Engineer: The target is a thermonuclease family protein from Nocardiaceae. Where does the binder sit on it?

Analyst: On one face of a helix and the loops beside it. Structures and outcomes here are all computed, with each change judged from a predicted interface rather than measured.

Engineer: The target sequence is MATTVAFLTPPSAQAYTTTATVVKVVDGDTIGVEYSDGRDDTVRILGIDTPETKHPDKAVECWGPEATAFATAELAGRVVTLSTDPTQDERDRYRRLLAVVDRDGWNYSIEAARAGAARAYIYDDNPATIYPQIQAAQQQAQAADRGLWGPPCNGAR

The starting design, a 64-residue minibinder, is MEEEVYKEVLEILKEVIKERYGEEFVELFVELAKKKGKLKTPEDIFEVYVELQKNYEKLKKLKQ

Backbone model:
């Protein structure tokens, strides 16, 4: 293997991967985590949008509570891998970490979309790297009338 | 732990059932979970909910 490239530090944006424990599920696309050094963070999970549940002045969207239950069942209390995406800002305007959440090859965004617990979503008009896979998983959920795509929601917000 | 997460998921789903389908289906949901032995993991109780939701129209007709 040639080593001539090894001394180069390409000018590309730096993405990173880290691990954390999920200590809180806010809703189906937002979680609180704790890092090994004890710091907390809020993660906005890349590539999906779940139905809203806790707006003070709005009705709960159909399948919102179910999406929260799905995220709680799959993520709460577990150690996960958080990966940033070089196409995305590290954090949104609310200072939430924008990351993909993974458990040993189980990608939460893809599987939430496949289950009908979340919609494929493009944040800030800039699709995450895994967006095509999330979109394909959503199409599978739609074809099978899963979750928010089946009764009683039938795809309605 | 996992048991605490199970209880949290259970309570969310019981409230959804009560609001969307009616109080009588909350008891059915819990009985189905017990009968199927689905009382151990959060995923188990979520599966029971999906099954109840899938079959709600059939169950509603039987109670008429």
């Amino acid at each position: 293997m040639a080593t001539t490239v090894a001394f180069l530090t390409p000018p590309s944006a730096q993405a990173y991967t880290t691990t954390a424990t999920v200590v809180k599920v806010v809703d189906g696309d937002t979680i609180g985590v704790e890092y090994s050094d004890g710091r907390d963070d809020t993660v906005r999970i890349l590539g999906i949008d779940t139905p809203e549940t806790k707006h003070p002045d709005k009705a709960v969207e159909c399948w919102g509570p179910e999406a929260t239950a799905f995220a709680t069942a799959e993520l709460a209390g577990r150690v996960v891998t958080l990966s940033t995406d070089p196409t995305q800002d590290e954090r949104d305007r609310y200072r939430r970490l924008l990351a993909v959440v993974d458990r040993d090859g189980w990608n939460y965004s893809i599987e939430a979309a496949r289950a009908g617990a979340a919609r494929a979503y493009i944040y800030d008009d800039n699709p995450a790297t895994i967006y095509p896979q999330i979109q394909a998983a959503q199409q599978q959920a739609q074809a099978a009338d899963r979750g928010l795509w089946g009764p009683p929601c039938n795809g309605a917000r | 732990m996992e048991e605490e997460v199970y209880k949290e998921v259970l309570e969310i789903l019981k409230e959804v059932i009560k609001e969307r389908y009616g109080e009588e289906f909350v008891e059915l949901f819990v009985e189905l979970a017990k009968k199927k032995g689905k009382l151990k993991t959060p995923e188990d109780i979520f599966e029971v909910y999906v099954e109840l939701q899938k079959n709600y129209e059939k169950l509603k007709k039987l109670k008429q």

Analyst: The target's helix presents P65, E66, T68, A69, F70, T72, A73 and E74, and its loops add W63, A76, P151 and P152. The binder meets them with helices 1 and 3. This design is our template until a mutant beats it.

Engineer: Take I to F at position 12 and R to S at position 20. The binder's I12 rests on the target's A69, while R20 forms a salt bridge with E66 and lies against P152. Could this tighten the hold?

Analyst: No, the predicted hold is far looser, with no reliable docking. The ring may crowd the helix, and serine cannot replace the salt bridge.

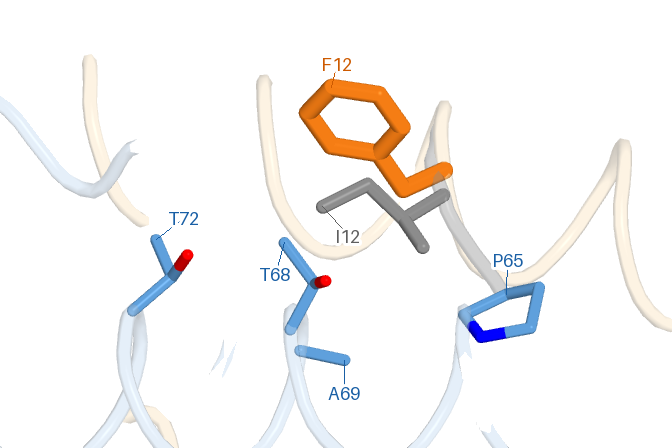
I to F at position 12, overlaid on the template's pose near P65, T68, A69 and T72, with the old side chain gray, the new one orange and target residues blue. Each close-up shows one of several predicted models, with close polar atoms joined by dashes; the description keeps to bonds found in a majority of the models.

Engineer: What is the expected outcome of E to Y at position 8 and V to T at position 9? Both original residues touch the target's T72, and V9 also meets A73.

Analyst: Probably greatly diminished binding, and no trustworthy pose emerges. Threonine has valine's shape but may bury a hydroxyl unfavorably; the bulky tyrosine could also contribute.

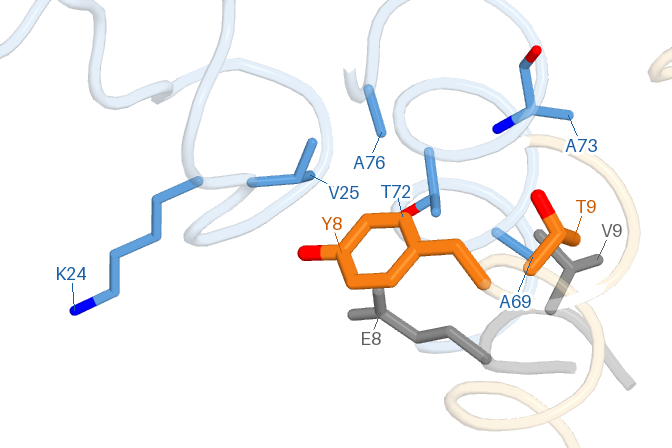
E to Y at position 8 and V to T at position 9, near the target's A69, T72, A73 and A76.

Engineer: Evaluate V to N at position 16 and Y to F at position 21. V16 sits against the target's P65, and Y21 grazes P152.

Analyst: Predicted affinity decreases. N16 only brushes P65 and E66, while F21 still grazes P152. The binder's Y49 and Q53 pick up the target's W63 and P151, respectively, but perhaps cannot offset weaker nonpolar packing at 16.

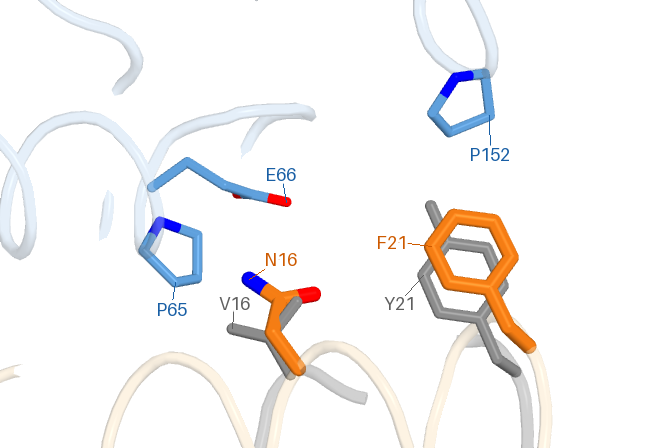
V to N at position 16 and Y to F at position 21, with the target's P65, E66 and P152.

Engineer: Could I to S at position 12 and R to V at position 20 tighten the hold? The old residues meet the target's A69 and its E66 and P152, respectively.

Analyst: No, the modelled hold is much looser. Neither replacement keeps a stable contact, the binder shifts, and its V5 leaves the target's T72. Both side chains are probably too short.

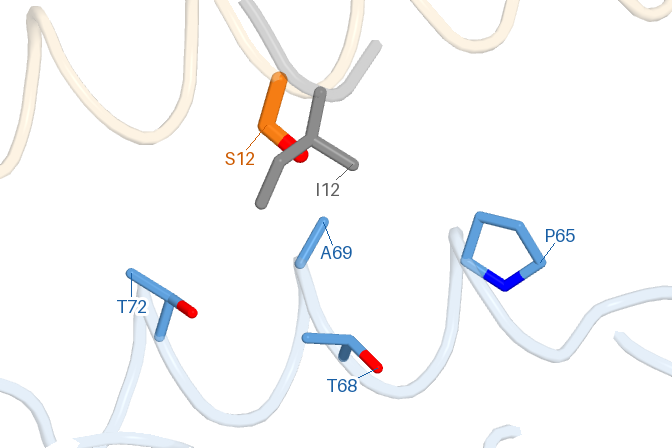
I to S at position 12, with the target's P65, T68, A69 and T72.

Engineer: What do you expect from L to V at position 13 and E to D at position 43? L13 touches the target's A69; E43 pairs with R78 but lies near the like-charged E74.

Analyst: Probably much weaker binding, with the placement uncertain. Valine may leave a gap, while aspartate keeps the negative charge with less reach toward R78.

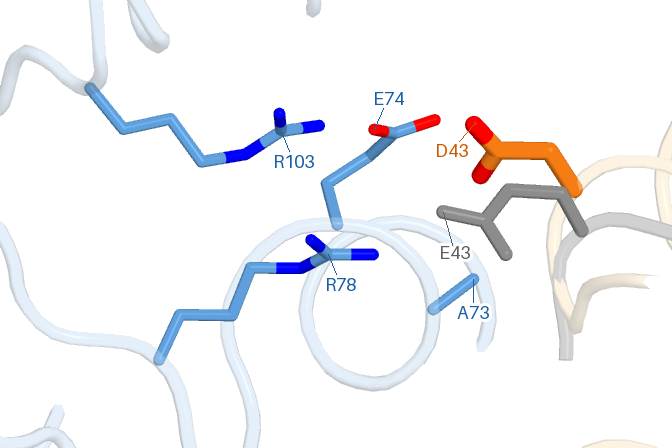
E to D at position 43, with the target's A73, E74, R78 and R103.

Engineer: Evaluate E to P at position 8 and V to I at position 16, which contact the target's T72 and P65, respectively.

Analyst: Predicted affinity falls steeply, and no dependable pose appears. Proline lacks the backbone NH a helix needs and may distort helix 1, though isoleucine's share is unknown.

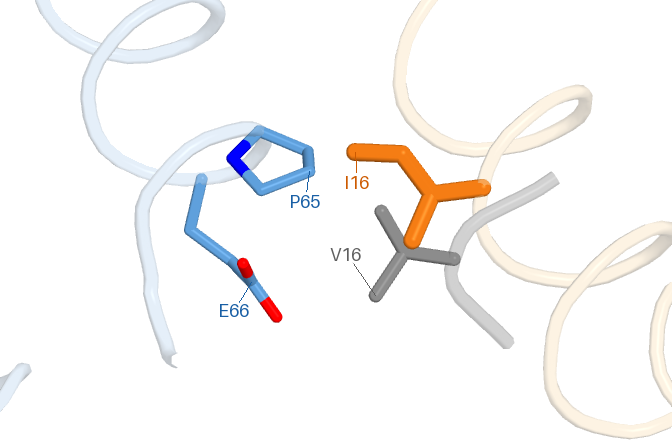
V to I at position 16, with the target's P65 and E66.

Engineer: Could E to Q at position 8 and E to K at position 43 tighten the hold? E8 lies on the target's T72, and E43 sits by E74 and R78.

Analyst: Yes, a tighter hold is predicted, and both swaps enter the template. Q8 only skims T72 and A76, while K43 forms a salt bridge with E74. The binder's V50 reaches the target's W63, and Q53 hydrogen-bonds to E66 and touches P152. Turning repulsion into attraction plausibly helps, but the swaps are not separated.

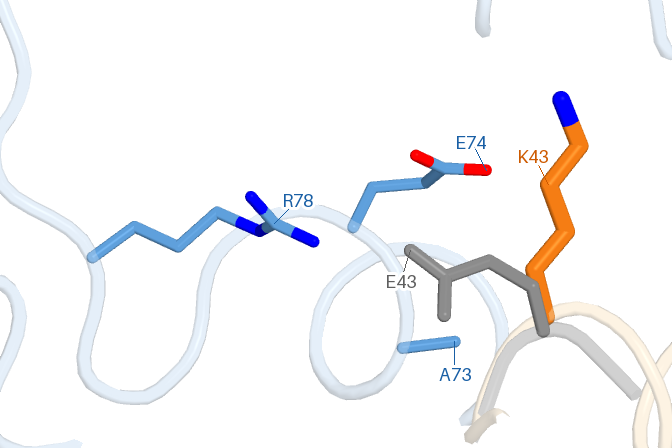
E to K at position 43, with the target's A73, E74 and R78.

Engineer: What is the expected outcome of K to E at position 43 and Y to E at position 49? K43 pairs with the target's E74; Y49 packs against E66 and hydrogen-bonds to it.

Analyst: Probably diminished binding. E43 makes no lasting contact, and E49 touches W63 and E66, bringing like charges together. Packing rearranges too, with the binder's F46 leaving the target's A69. Acids seem poorly matched to these glutamates.

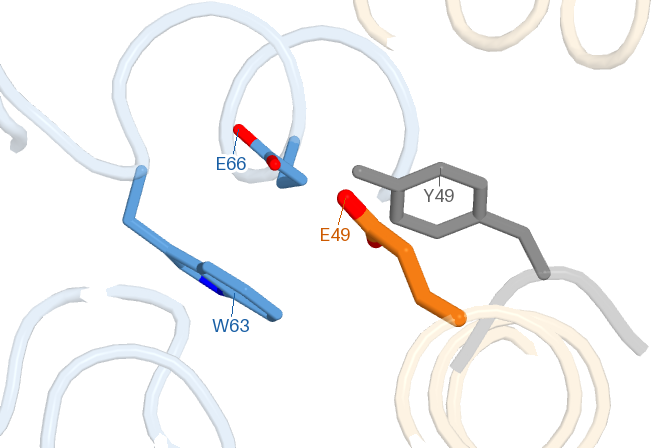
Y to E at position 49, with the target's W63 and E66.

Engineer: Evaluate E to D at position 24 and L to E at position 28, both in the binder's helix 2, without stable target contacts.

Analyst: Predicted affinity increases, so both join the template. Neither new residue engages the target. The binder's Q53 trades a hydrogen bond to W63 for one to P151's backbone and packs against W63, which F46 and V50 release. R20 also regains P152. Any effect appears indirect.

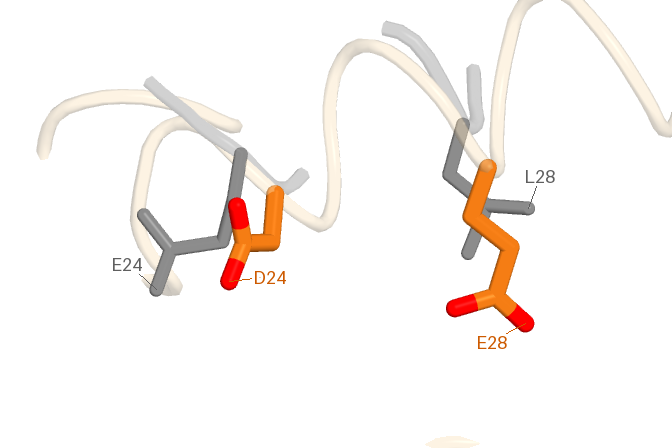
E to D at position 24 and L to E at position 28, with no target residue close enough to draw.

Engineer: Could Q to Y at position 8 and V to K at position 16 tighten the hold? Q8 skims the target's T72, and V16 rests on P65.

Analyst: No, the computed hold is far looser. Y8 lies against T72 and K16 against P65 and E66, but lysine makes no salt bridge, and the binder's Q53 loses its backbone hydrogen bond. The larger side chains may disturb the fit.

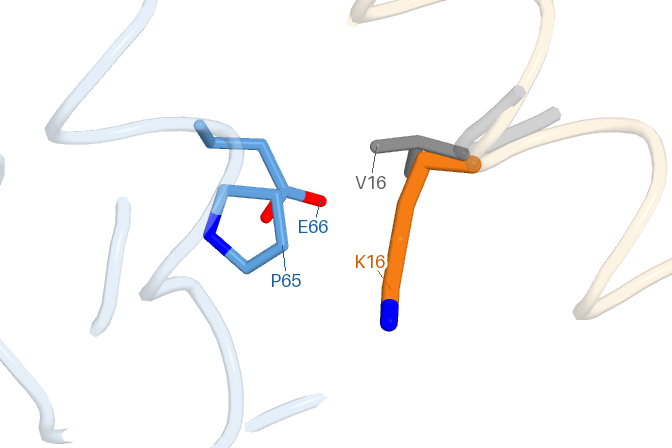
V to K at position 16, with the target's P65 and E66.

Engineer: What do you expect from M to N at position 1 and N to Y at position 55? Neither binder residue consistently touches the target.

Analyst: Probably improved binding, and the template takes both. The replacements also stay clear of the target, so contacts do not explain the gain.

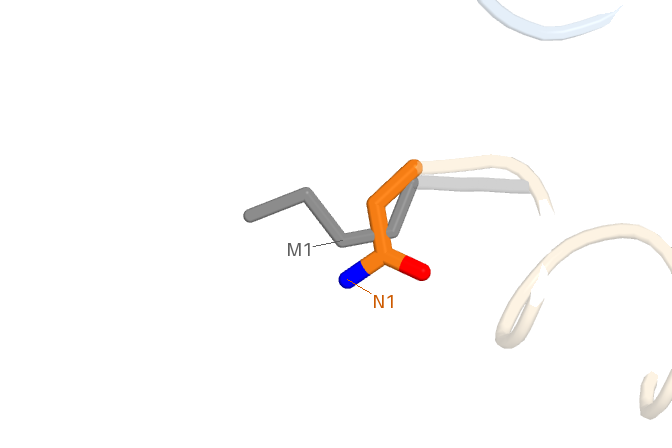
M to N at position 1, with no target residue close enough to draw.

Engineer: Evaluate V to S at position 9 and V to I at position 16. V9 covers the target's T72 and A73, and V16 now covers P65 and E66.

Analyst: Predicted affinity drops sharply. S9 hardly reaches its partners, while I16 keeps both. The binder's I12 moves from the target's P65 and T68 toward T72. Lost nonpolar bulk at 9 is a likely cause, though isoleucine may also displace the helix.

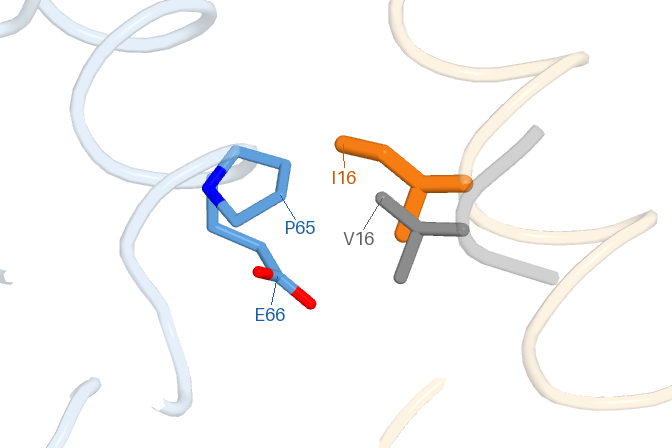
V to I at position 16, beside the target's P65 and E66.

Engineer: Could V to A at position 5 and F to H at position 46 tighten the hold? V5 meets the target's T72 and A76; F46 meets E66, A69 and F70.

Analyst: No, a much looser hold is predicted. A5 scarcely reaches its partners, and H46 keeps A69 and F70 but loses E66. Both swaps reduce hydrophobic surface, which probably matters here.

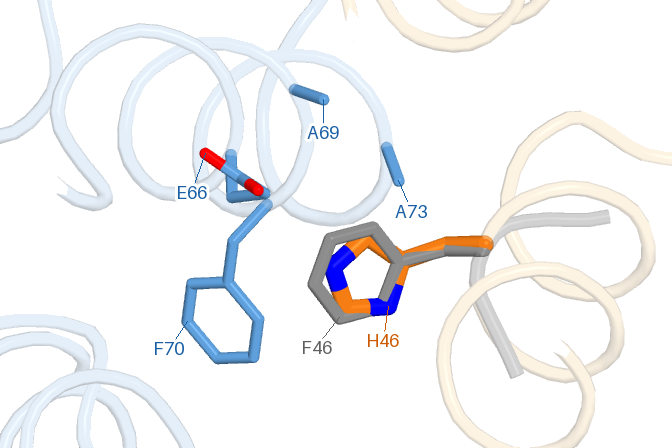
F to H at position 46, with the target's E66, A69, F70 and A73.

Engineer: What is the expected outcome of R to E at position 20 and Y to L at position 21? R20 pairs with the target's E66, and both lie by P152.

Analyst: Probably diminished binding. Neither replacement stays in contact, and glutamate at 20 presumably repels E66 where arginine attracted it.

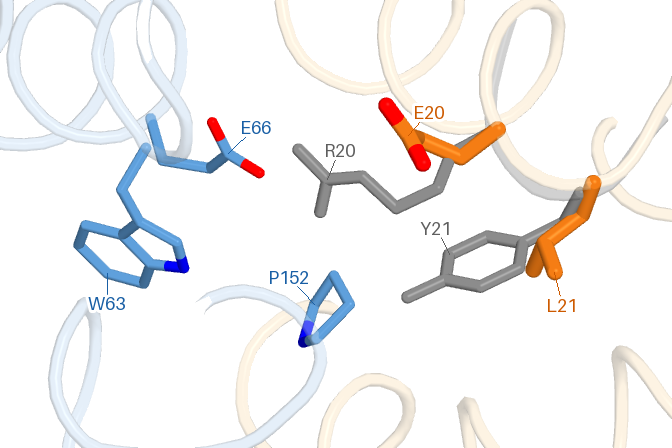
R to E at position 20 and Y to L at position 21, with the target's W63, E66 and P152.

Engineer: Evaluate D to E at position 24 and E to L at position 28, restoring the original residues at two positions away from the target.

Analyst: There is no discernible effect on predicted affinity, and the template stays. Both remain out of contact, while the binder's I12 loses the target's T68. This casts doubt on how much the earlier helix 2 swaps contribute.

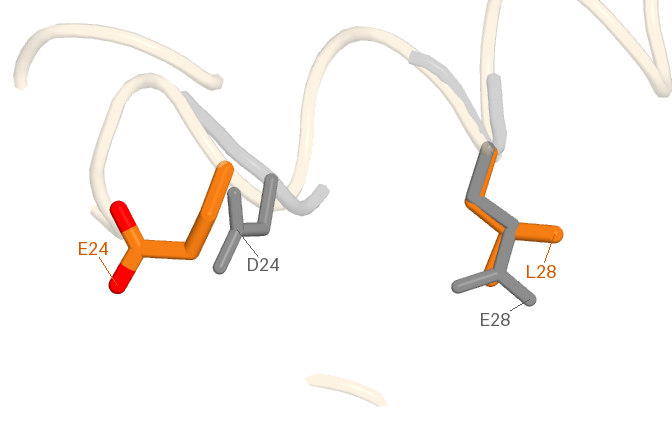
D to E at position 24 and E to L at position 28, with no target residue close enough to draw.

Engineer: Could F to I at position 46 and E to D at position 57 tighten the hold? F46 spans the target's E66, A69 and F70, and E57 lies along P151 and P152.

Analyst: No, the modelled hold is looser. I46 touches A69 and A73 but misses E66 and F70, and D57 only brushes the prolines. Losing the ring, the reach or both could explain it.

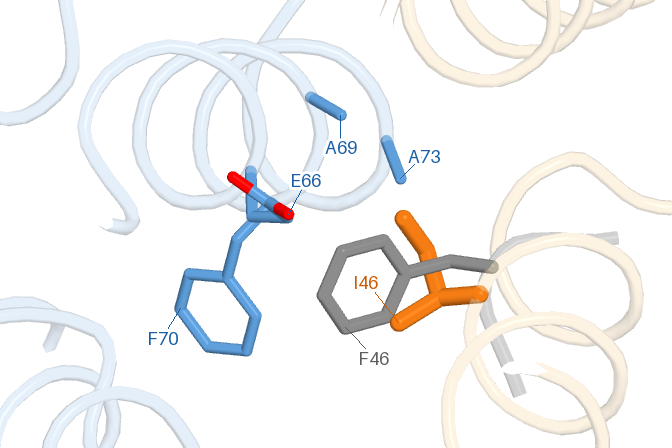
F to I at position 46, with the target's E66, A69, F70 and A73.

Engineer: What do you expect from K to Q at position 43 and Y to N at position 55? K43 pairs with the target's E74, and Y55 has no regular partner.

Analyst: Probably unchanged binding, so the template stands. Q43 packs against E74 and hydrogen-bonds to it, while N55 stays clear. A neutral donor seems adequate at 43, and tyrosine at 55 looks dispensable.

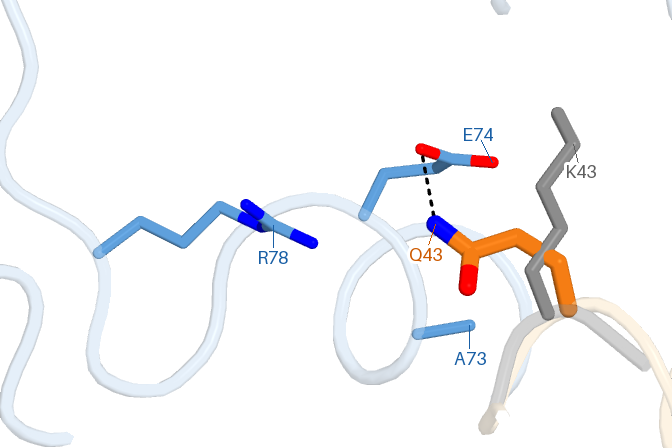
K to Q at position 43, with the target's A73, E74 and R78.

Engineer: Evaluate V to A at position 9 and I to F at position 12. V9 touches the target's T72 and A73; I12 now touches P65, T68 and A69.

Analyst: Predicted affinity decreases greatly, leaving no credible pose. Shrinking one side chain apparently does not compensate for enlarging its neighbor.

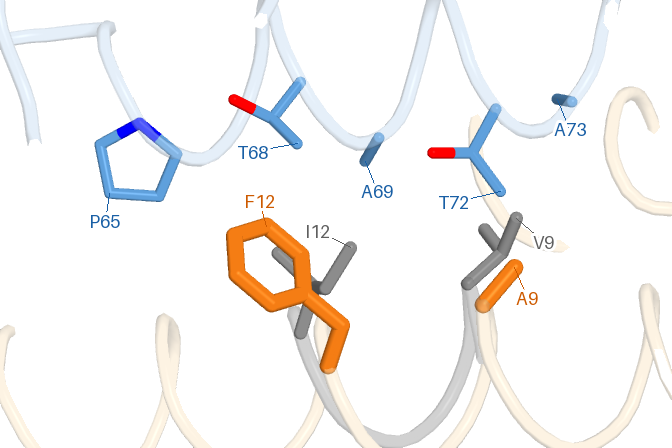
V to A at position 9 and I to F at position 12, overlaid on the template's pose near the target's P65, T68, A69, T72 and A73.

Engineer: Which design is best overall?

Analyst: The current template, with N1, Q8, D24, E28, K43 and Y55. It has a confidently modelled interface and is predicted to bind far better than the start. Its sequence is NEEEVYKQVLEILKEVIKERYGEDFVEEFVELAKKKGKLKTPKDIFEVYVELQKYYEKLKKLKQ

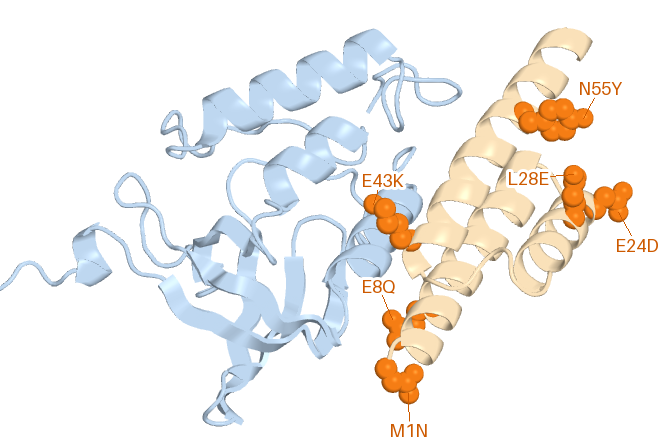
The final complex, with the target pale blue, the binder pale orange and side chains that differ from the start as orange spheres.

Engineer: What does this target want from a binder?

Analyst: The predictions favor medium-sized aliphatic side chains, the binder's V5, V9, I12, L13 and V16, along the target's surface from P65 to A76. The target's alanines offer shallow, nonpolar patches that seem to need a close fit. From helix 3, P42 covers the target's A73, and the aromatic F46 covers A69 and F70.

Around that core, the predictions favor the binder's R20 and Y49 facing the target's E66, and lysine or glutamine at 43 facing E74. The binder's Q53 packs against the target's W63 and hydrogen-bonds to P151's backbone, while E57 lies along P151 and P152.

They disfavor acids facing those target glutamates, proline within helix 1, and smaller, bulkier or more polar replacements in the aliphatic strip. Since every mutant carries two swaps, these preferences are inferences from pairs.